# Side-chain swaps in a nanobody against a VOC family protein

The target was a VOC family protein from Actinomycetes: MIPFDTPDPRRLARWWADRLGAEVVLDADGFFCILAVPGWSTNLGFQLVESPTAGKNRVHLDLGWDEGQEREQGVAAWVDAGAEHLGQRGEADFHWDTFADPDGNQFCISSAH

The starting nanobody, numbered sequentially along its chain, was: QVQLQESGGGLVQAGGSLRLSCAASGSLFSYDLLGWYRQAPGKEREQVAGINRDGSTAYADSVKGRFTISRDNDTVYLQMNSLKPEDTAVYYCAAIEFLTGGRPKLYYYWGQGTQVTVSS

Predicted complex (target, then binder):
């Protein structure tokens, strides 16, 4: 399991569940939530920490766009859901978009192979 | 499985302090989450403090700045300062494990509880 520190485990877990098509499978009175993502071999955790460490996260998720997802529509959908779009990165042969989740955790989405 | 026994409850005047202890029959470091819960008459049991495996702590809003959870190998503590009549309840310690073989599941190990009464 990969835990996130968050001041609101239920809010962040539900947000990621919506974005990843996943389920919150455990909820320890809002102090800890566990998210099961279809096709993943590990779960995401969300542990209650009132003042998480500030700054850029030292580990981040690298996700793929869904098969056939048009990039600009995908970016708009994530922003409408509450992500902050931080920009497109990369070179001509390989690009990704960097986002922050509602807690400011940075993650990337790139084209699927 | 672990057995838990709370102690340190009692009657205290408002503004006073108590320290609750919870003795375990084994090591507490094998559990994913340790917690203190309370239940007042006619109310649902609520978590008031938790400590994660990595030692990070969290508190209910009603007790922040007044209560402190801590642990050692076989004991978990709740230091309660600036007590209010609203803190009157039976206090339970809990050890919690996440069972992740097959379908994920929470398993709670409860103490028997200790009464805390705060007089005005």
């Amino acid at each position: 399991m990969i835990p996130f520190d968050t001041p609101d485990p239920r809010r962040l877990a539900r947000w990621w569940a919506d974005r990843l098509g996943a389920e919150v499978v455990l909820d320890a009175d809002g102090f800890f939530c566990i998210l099961a993502v279809p096709g993943w071999s590990t779960n995401l955790g969300f542990q209650l920490v009132e003042s998480p460490t500030a700054g850029k996260n030292r580990v981040h998720l690298d996700l793929g766009w869904d098969e056939g997802q048009e990039r600009e529509q995908g970016v708009a959908a994530w922003v409408d859901a509450g992500a902050e779009h931080l920009g497109q990165r990369g070179e001509a042969d390989f690009h990704w978009d960097t986002f922050a989740d509602p807690d400011g955790n940075q993650f990337c989405i790139s084209s699927a192979h | 499985q672990v057995q838990l026994q709370e102690s340190g409850g009692g009657l205290v005047q408002a503004g006073g302090s108590l320290r609750l202890s919870c003795a375990a029959s084994g090591s507490l470091f094998s559990y994913d989450l340790l917690g203190w819960y309370r239940q007042a008459p006619g109310k649902e049991r609520e978590q008031v403090a938790g400590i994660n495996r990595d030692g990070s702590t969290a508190y209910a809003d009603s007790v922040k700045g007044r209560f402190t959870i801590s642990r050692d190998n076989d004991t978990v503590y709740l230091q309660m300062n600036s007590l209010k009549p609203e803190d009157t309840a039976v206090y339970y310690c809990a050890a919690i494990e996440f069972l992740t073989g097959g379908r994920p599941k929470l398993y709670y190990y409860w103490g028997q509880g200790t009464q805390v009464t705060v007089s005005s």

All structures and binding effects below are model predictions, and experiments might show otherwise.

## The CDRs around target A28 and F31

The first trial combined L33F in CDR1 with L106P in CDR3. Binder L33 grazed target A28 and F31, while L106 rested on target L26 and A28. Predicted affinity fell relative to the starting design, which remained the incumbent, or best design so far. No reliable pose emerged, so either the added ring or the rigid proline could have been responsible.

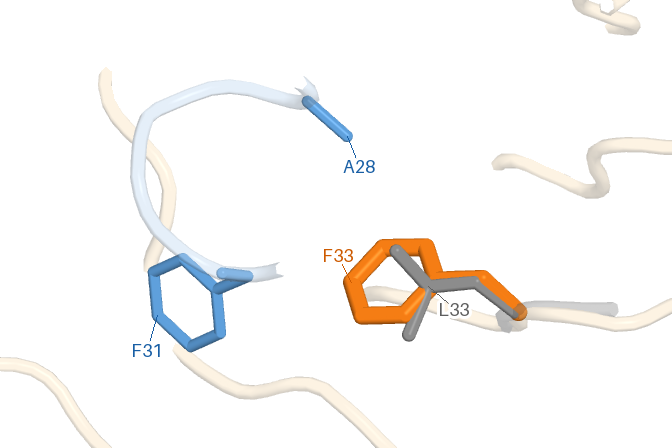
L33F is shown overlaid on the earlier pose near target A28 and F31, with the old side chain gray, the new one orange and target residues blue. Only one of the repeated predictions is pictured each time, with dashes for its possible hydrogen bonds; the text follows the consensus of the predictions, so the two can differ.

Trial 2 changed the same lightly engaged leucine alone, through L33M. The predicted verdict was neutral, and the swap was not kept. Methionine settled against target F31, suggesting room for a flexible nonpolar chain but little reward for it.

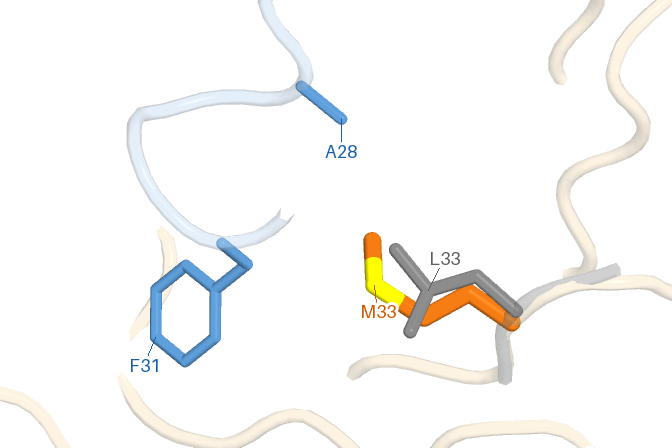
L33M is shown with target A28 and F31.

Trial 3 paired G50K, at a CDR2 glycine just reaching target F31, with L106D, at the leucine on target L26 and A28. The variant was predicted to bind less tightly, and it had no dependable pose. Both swaps brought charge to nonpolar surfaces, a plausible cost in either place.

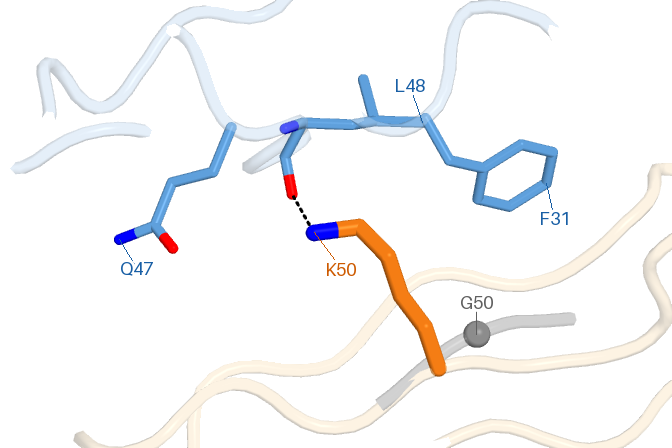
G50K is shown with target F31, Q47 and L48.

Trial 4 introduced D54E, A58Q and F98S. In CDR2, D54 hydrogen-bonded to target Q47 near the like-charged target D5, and A58 lay against target F31 and L48. In CDR3, F98 covered target M1, F32 and I34. The model suggested that the set hindered recognition, and could not place the binder reliably. Crowding at 58 and the loss of a ring at 98 were both possible causes.

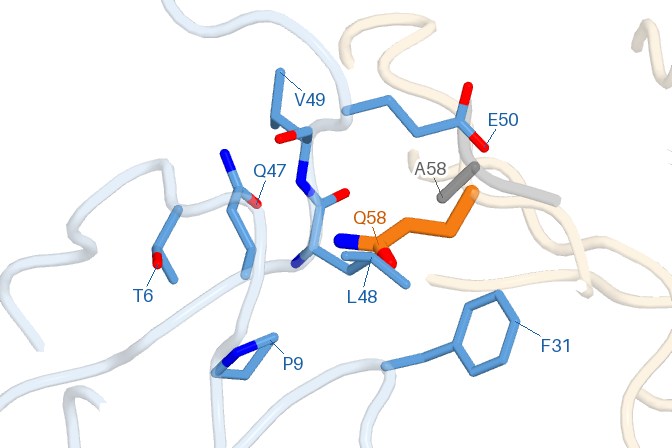
A58Q is overlaid on the earlier pose, with target residues including F31, Q47 and L48.

Trial 5 tested Y108R, at a CDR3 tyrosine that hydrogen-bonded to D29 in a target loop. In predicted binding, the variant was on par with the incumbent, which stayed. Arginine formed a salt bridge with D29 and a hydrogen bond to the backbone of target D27, and binder D54 no longer sat near target D5. One adequate polar partner had apparently replaced another.

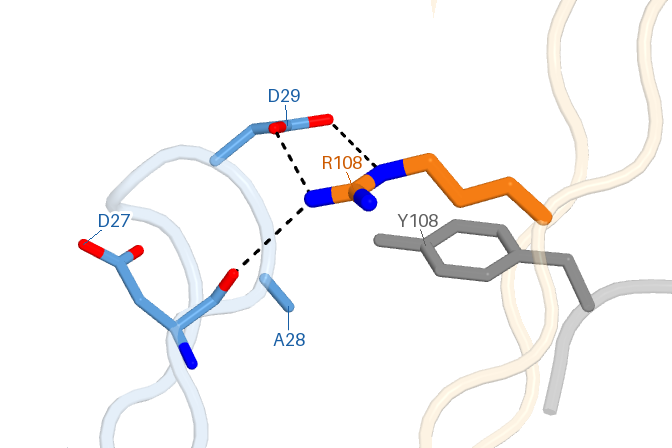
Y108R is shown with target D27, A28 and D29.

Trial 6 combined L33F, Y59V and Y108L. Binder L33 skimmed target A28 and F31, Y59 in CDR2 skimmed target F31 and E50, and Y108 bonded to target D29. Predicted affinity dropped, and the pose was uncertain. Leucine could not supply the tyrosine's hydrogen bond, although L33F had now appeared in two losses and was also suspect.

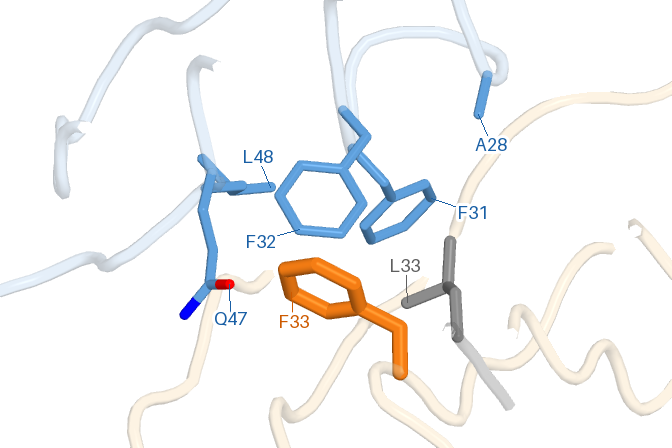
L33F is shown with target A28, F31, F32, Q47 and L48.

Trial 7 brought together L33D, N52T and Y108V. Besides the contacts of L33 with target A28 and F31 and of Y108 with target D29, this involved CDR2's N52, which lay against target Q47. The computed verdict was a loss, with no trustworthy pose. A carboxylate beside a phenyl ring and a valine unable to bond to D29 may both have contributed.

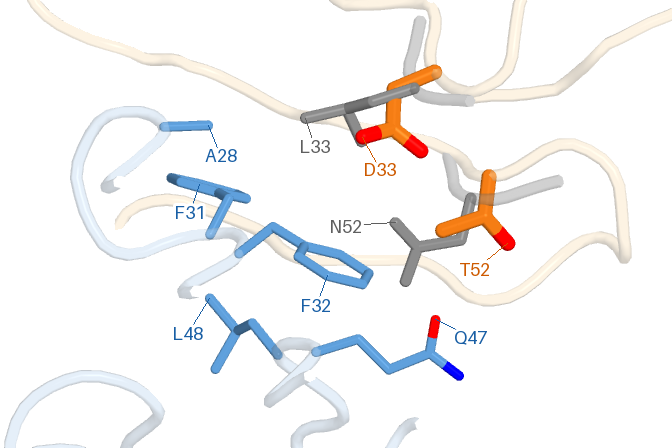
N52T and L33D are overlaid on the earlier pose near target A28, F31 and Q47.

Trial 8 made N52D, P104R and L106F. Binder N52 met target Q47, while CDR3's P104 and L106 covered the target strand bearing V25, L26 and A28. Modelled binding weakened, and no pose was convincing. Replacing proline might have loosened the loop, and an aspartate might have suited the acidic target poorly, but the effects could not be separated.

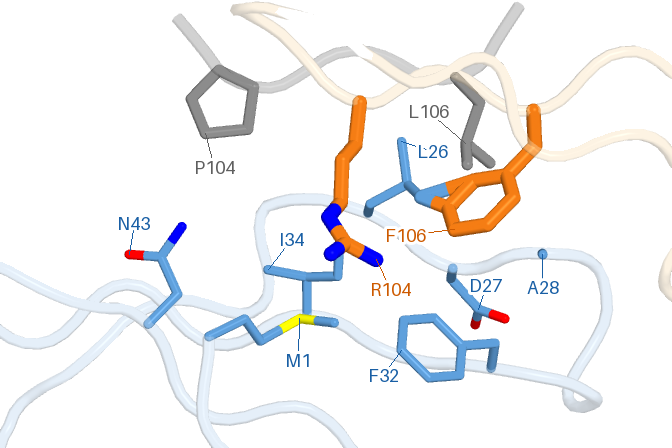
L106F and P104R are shown with target residues including L26, A28 and I34.

## CDR2 beside target F31 and V49

Trial 9 joined G50H to S56R, at residues that only brushed target F31 and V49, respectively. The model suggested poorer recognition and left the binder's placement unresolved. Such light contacts need not have meant that there was space for larger side chains.

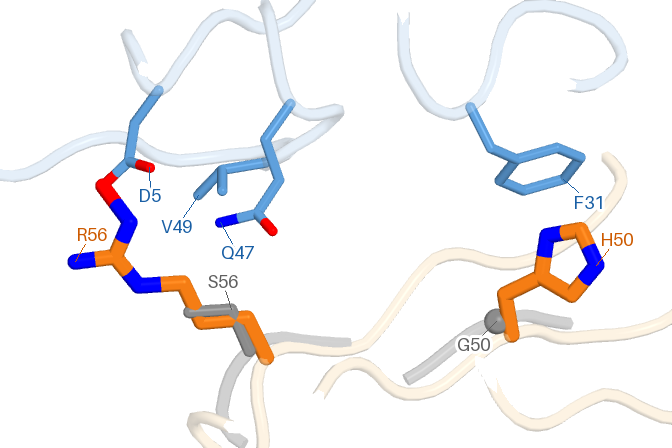
S56R and G50H are shown with target D5, F31, Q47 and V49.

Trial 10 isolated the glycine beside target F31 with G50I. The variant was expected to be an inferior binder, again without a reliable pose. Since a nonpolar side chain fared poorly alone, and lysine and histidine had done so in combinations, size was the likeliest problem. Target F31 seemed to need the space that glycine left open.

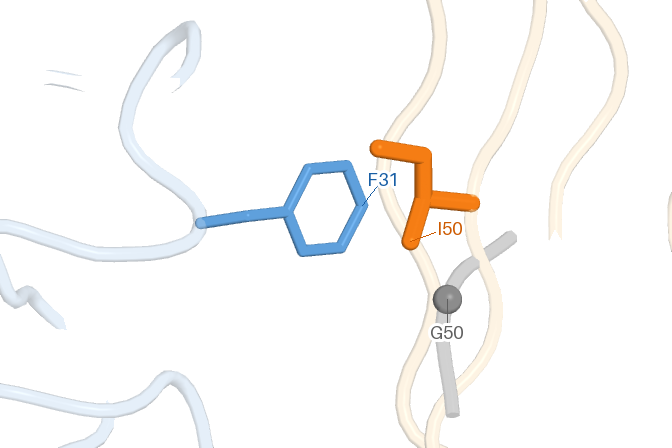
G50I is shown with target F31.

## CDR3 and the surface around target F32

Trial 11 enlarged the binder's ring on target M1, F32 and I34 through F98W. Predicted affinity rose, and the variant became the incumbent. Tryptophan lay on target A28 and F32, and binder T100 picked up target I34. Binder Q47 lost its packing on target F31, N52 lost its packing on target Q47, and D54 moved away from target D5. The broader indole probably filled this nonpolar patch better.

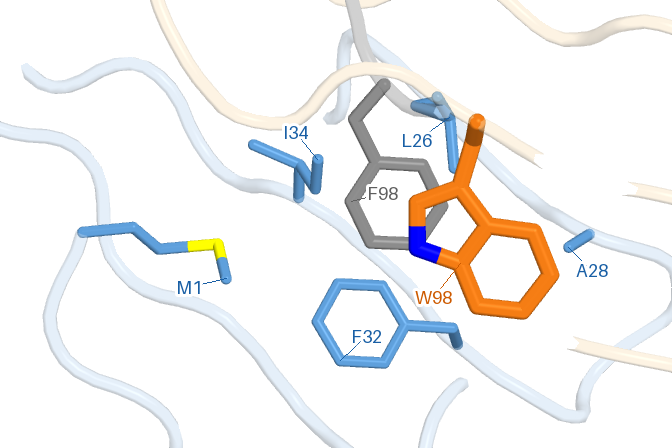
F98W is shown with target M1, L26, A28, F32 and I34.

Trial 12 applied G50H, L99Y and L106N. Binder G50 and CDR3's L99 lightly touched target F31 and L26, respectively, while L106 covered target L26 and A28. The predicted verdict was a large loss, with no credible pose. Filling the space at 50 and making 106 polar were both plausible causes.

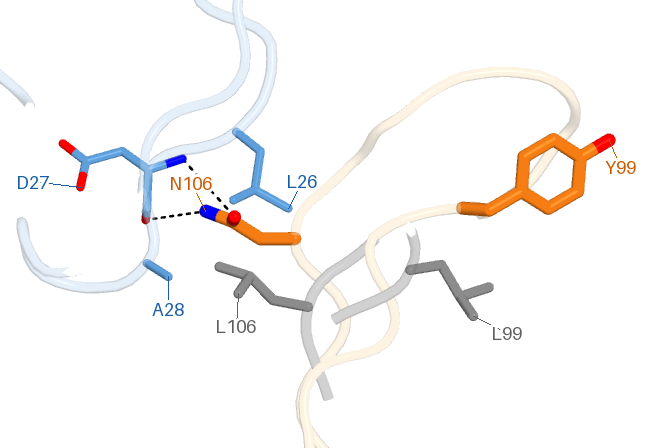
L106N and L99Y are shown with target L26, D27 and A28.

Trial 13 comprised Y31F, W98F and Y108R. Binder Y31 in CDR1 had no lasting target contact, W98 sat on target A28 and F32, and Y108 bonded to target D29. The variant was predicted to bind less tightly. Undoing the tryptophan could account for that, but the earlier contacts did not explain why the pose also became unreliable.

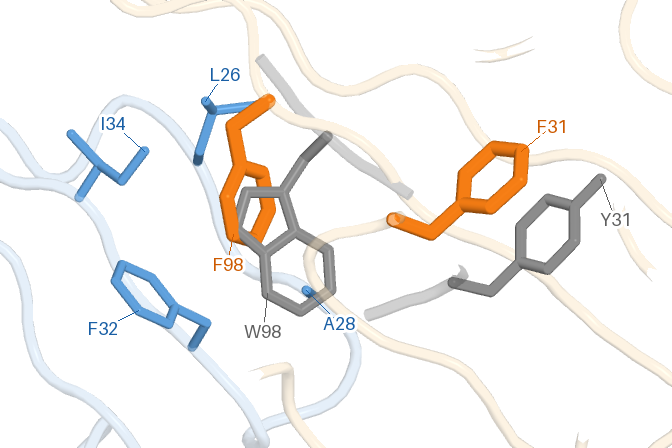
W98F and Y31F are shown with target L26, A28, F32 and I34.

## Target Q47, N43 and the flanking loops

Trial 14 paired N52F with G102L. In the incumbent, N52 leaned on target F31 and hydrogen-bonded to the backbone of target L48, whereas G102 in CDR3 made no persistent contact. The model suggested enhanced recognition, and both swaps were carried forward. F52 nestled against target F31, F32, Q47 and L48. Binder D54 and S56 bonded to target Q47, and binder Q47 regained target F31, though T100 and P104 left target I34. With L102 still unengaged, the new ring was the likelier cause, although it was not tested alone.

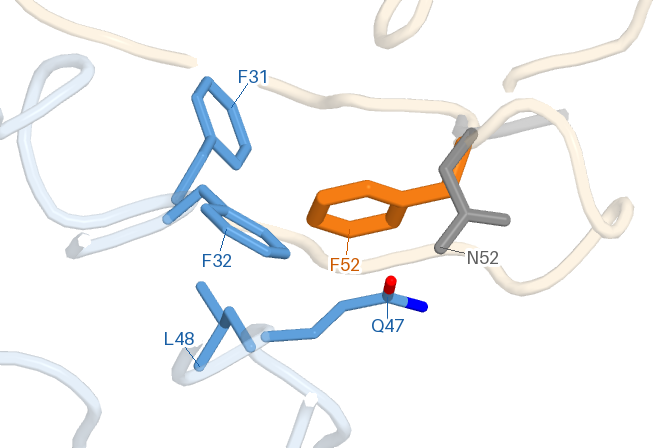
N52F is shown with target F31, F32, Q47 and L48, with the old binder overlaid on the new pose.

Trial 15 changed CDR3 through I96L, G101Y and Y107T. Of the old residues, only G101 engaged the target steadily, through a backbone hydrogen bond to N43. The variant was expected to be the superior binder and became the incumbent. L96 merely grazed target A28 and D29, Y101 grazed target N43, and T107 stayed out of contact. However, binder W98 gained target L26 and P104 recovered target I34, so the loop may have been seated better as a whole.

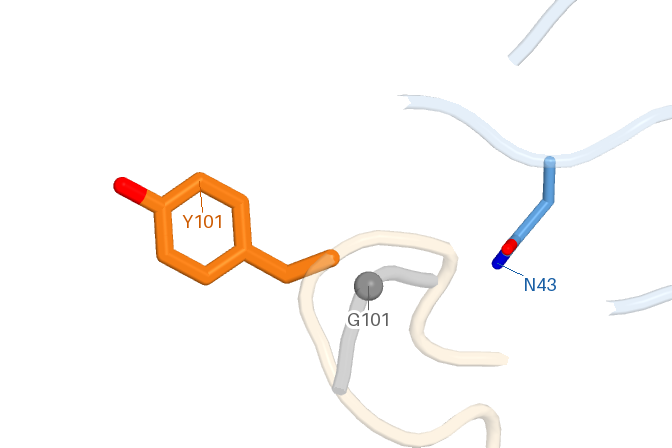
G101Y is shown with target N43.

Trial 16 made F52S, T100S and Y101N. Binder F52 occupied the patch at target F31, F32, Q47 and L48, T100 touched target M1, and Y101 brushed target N43. Predicted affinity fell sharply. S100 kept M1 and N101 made a backbone hydrogen bond to N43, but S52 scarcely reached target Q47. Binder Q47 gained packing on target D29 as Y108 lost it, and the hydrogen bonds from binder D54 to target Q47 and from Y59 to target E50 disappeared. Removing the ring probably unsettled CDR2, though that swap was not isolated.

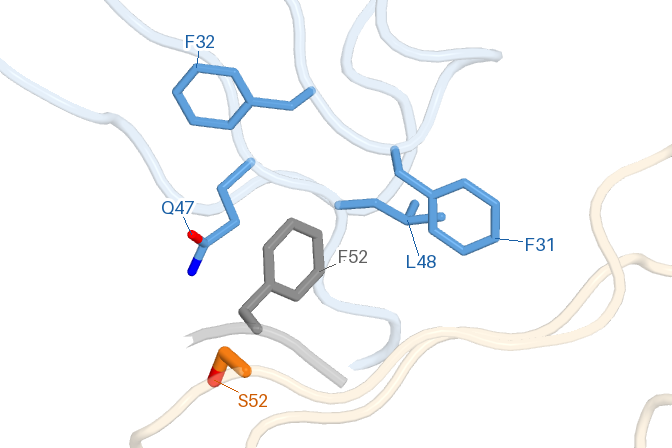
F52S is shown with target F31, F32, Q47 and L48.

Trial 17 combined F29S, S56G and Y108R. Binder F29 in CDR1 had no stable target contact, S56 bonded to target Q47, and Y108 both bonded to and lay against target D29. The computed verdict was a gain, and all three swaps were kept. R108 formed a salt bridge with D29, while S29 and G56 stayed clear of the target. Binder Y37 gained target F31 and L99 replaced T100 on target M1, but F52 lost target F32 and W98 lost target I34. Because Y108R alone had been neutral, the benefit may have come from the other swaps or the altered background.

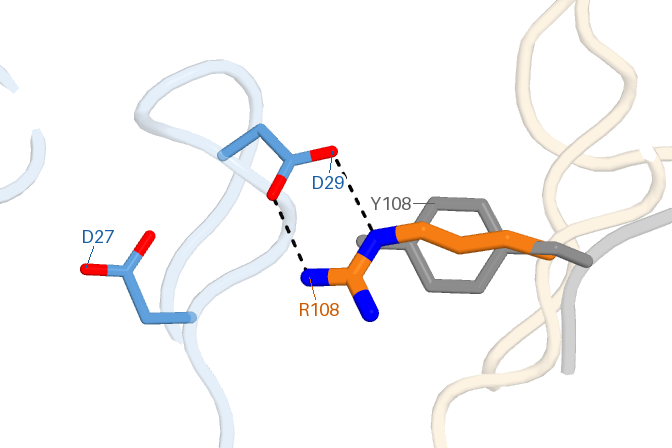
Y108R is shown with target D27 and D29.

Trial 18 tested L99D, at the leucine now resting on target M1. The variant was predicted to bind about as tightly, and the incumbent stayed. D99 only skimmed target I34, but binder Y101 gained a backbone hydrogen bond to target N43, and L102 reached target S41 and T42. These contacts may have offset the lost packing.

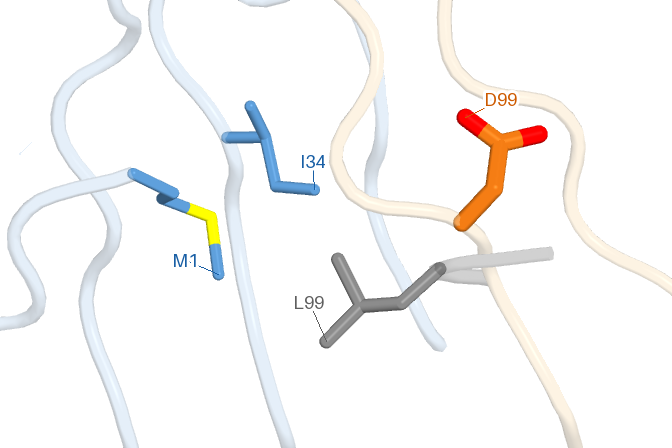
L99D is shown with target M1 and I34.

## The interface as a whole

The best design came from trial 17 and carried F29S, N52F, S56G, I96L, F98W, G101Y, G102L, Y107T and Y108R. It was predicted to bind far better than the start, with a confidently modelled interface.

Its sequence was: QVQLQESGGGLVQAGGSLRLSCAASGSLSSYDLLGWYRQAPGKEREQVAGIFRDGGTAYADSVKGRFTISRDNDTVYLQMNSLKPEDTAVYYCAALEWLTYLRPKLTRYWGQGTQVTVSS

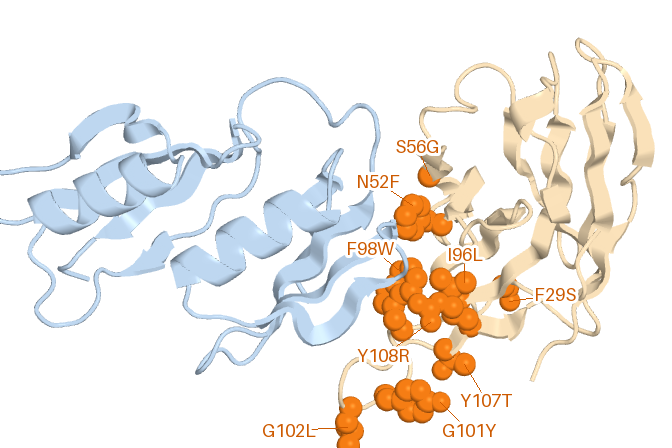
The final complex is shown with the target pale blue, the binder pale orange and side chains that differ from the start as orange spheres.

The predictions favored aromatic binder residues at two sites: tryptophan at 98, over target L26, A28 and F32, and, on less direct evidence, phenylalanine at 52, against target F31 and Q47. Compact nonpolar residues completed the packing, with L33 on target F31, A58 on target L48, and P104 and L106 along the strand around target L26. The polar contacts came from binder Y37 and either arginine or tyrosine at 108 facing target D29, from D54 facing target Q47, and from K64 and the Y59 backbone facing target E50.

The predictions also favored keeping glycine at binder position 50, while methionine at 33 and aspartate at 99 were tolerated. They argued against adding bulk at 50 and, more tentatively because those swaps came in groups, against small polar residues at 52 or 98, aliphatic residues at 108, phenylalanine or aspartate at 33, and replacing L106.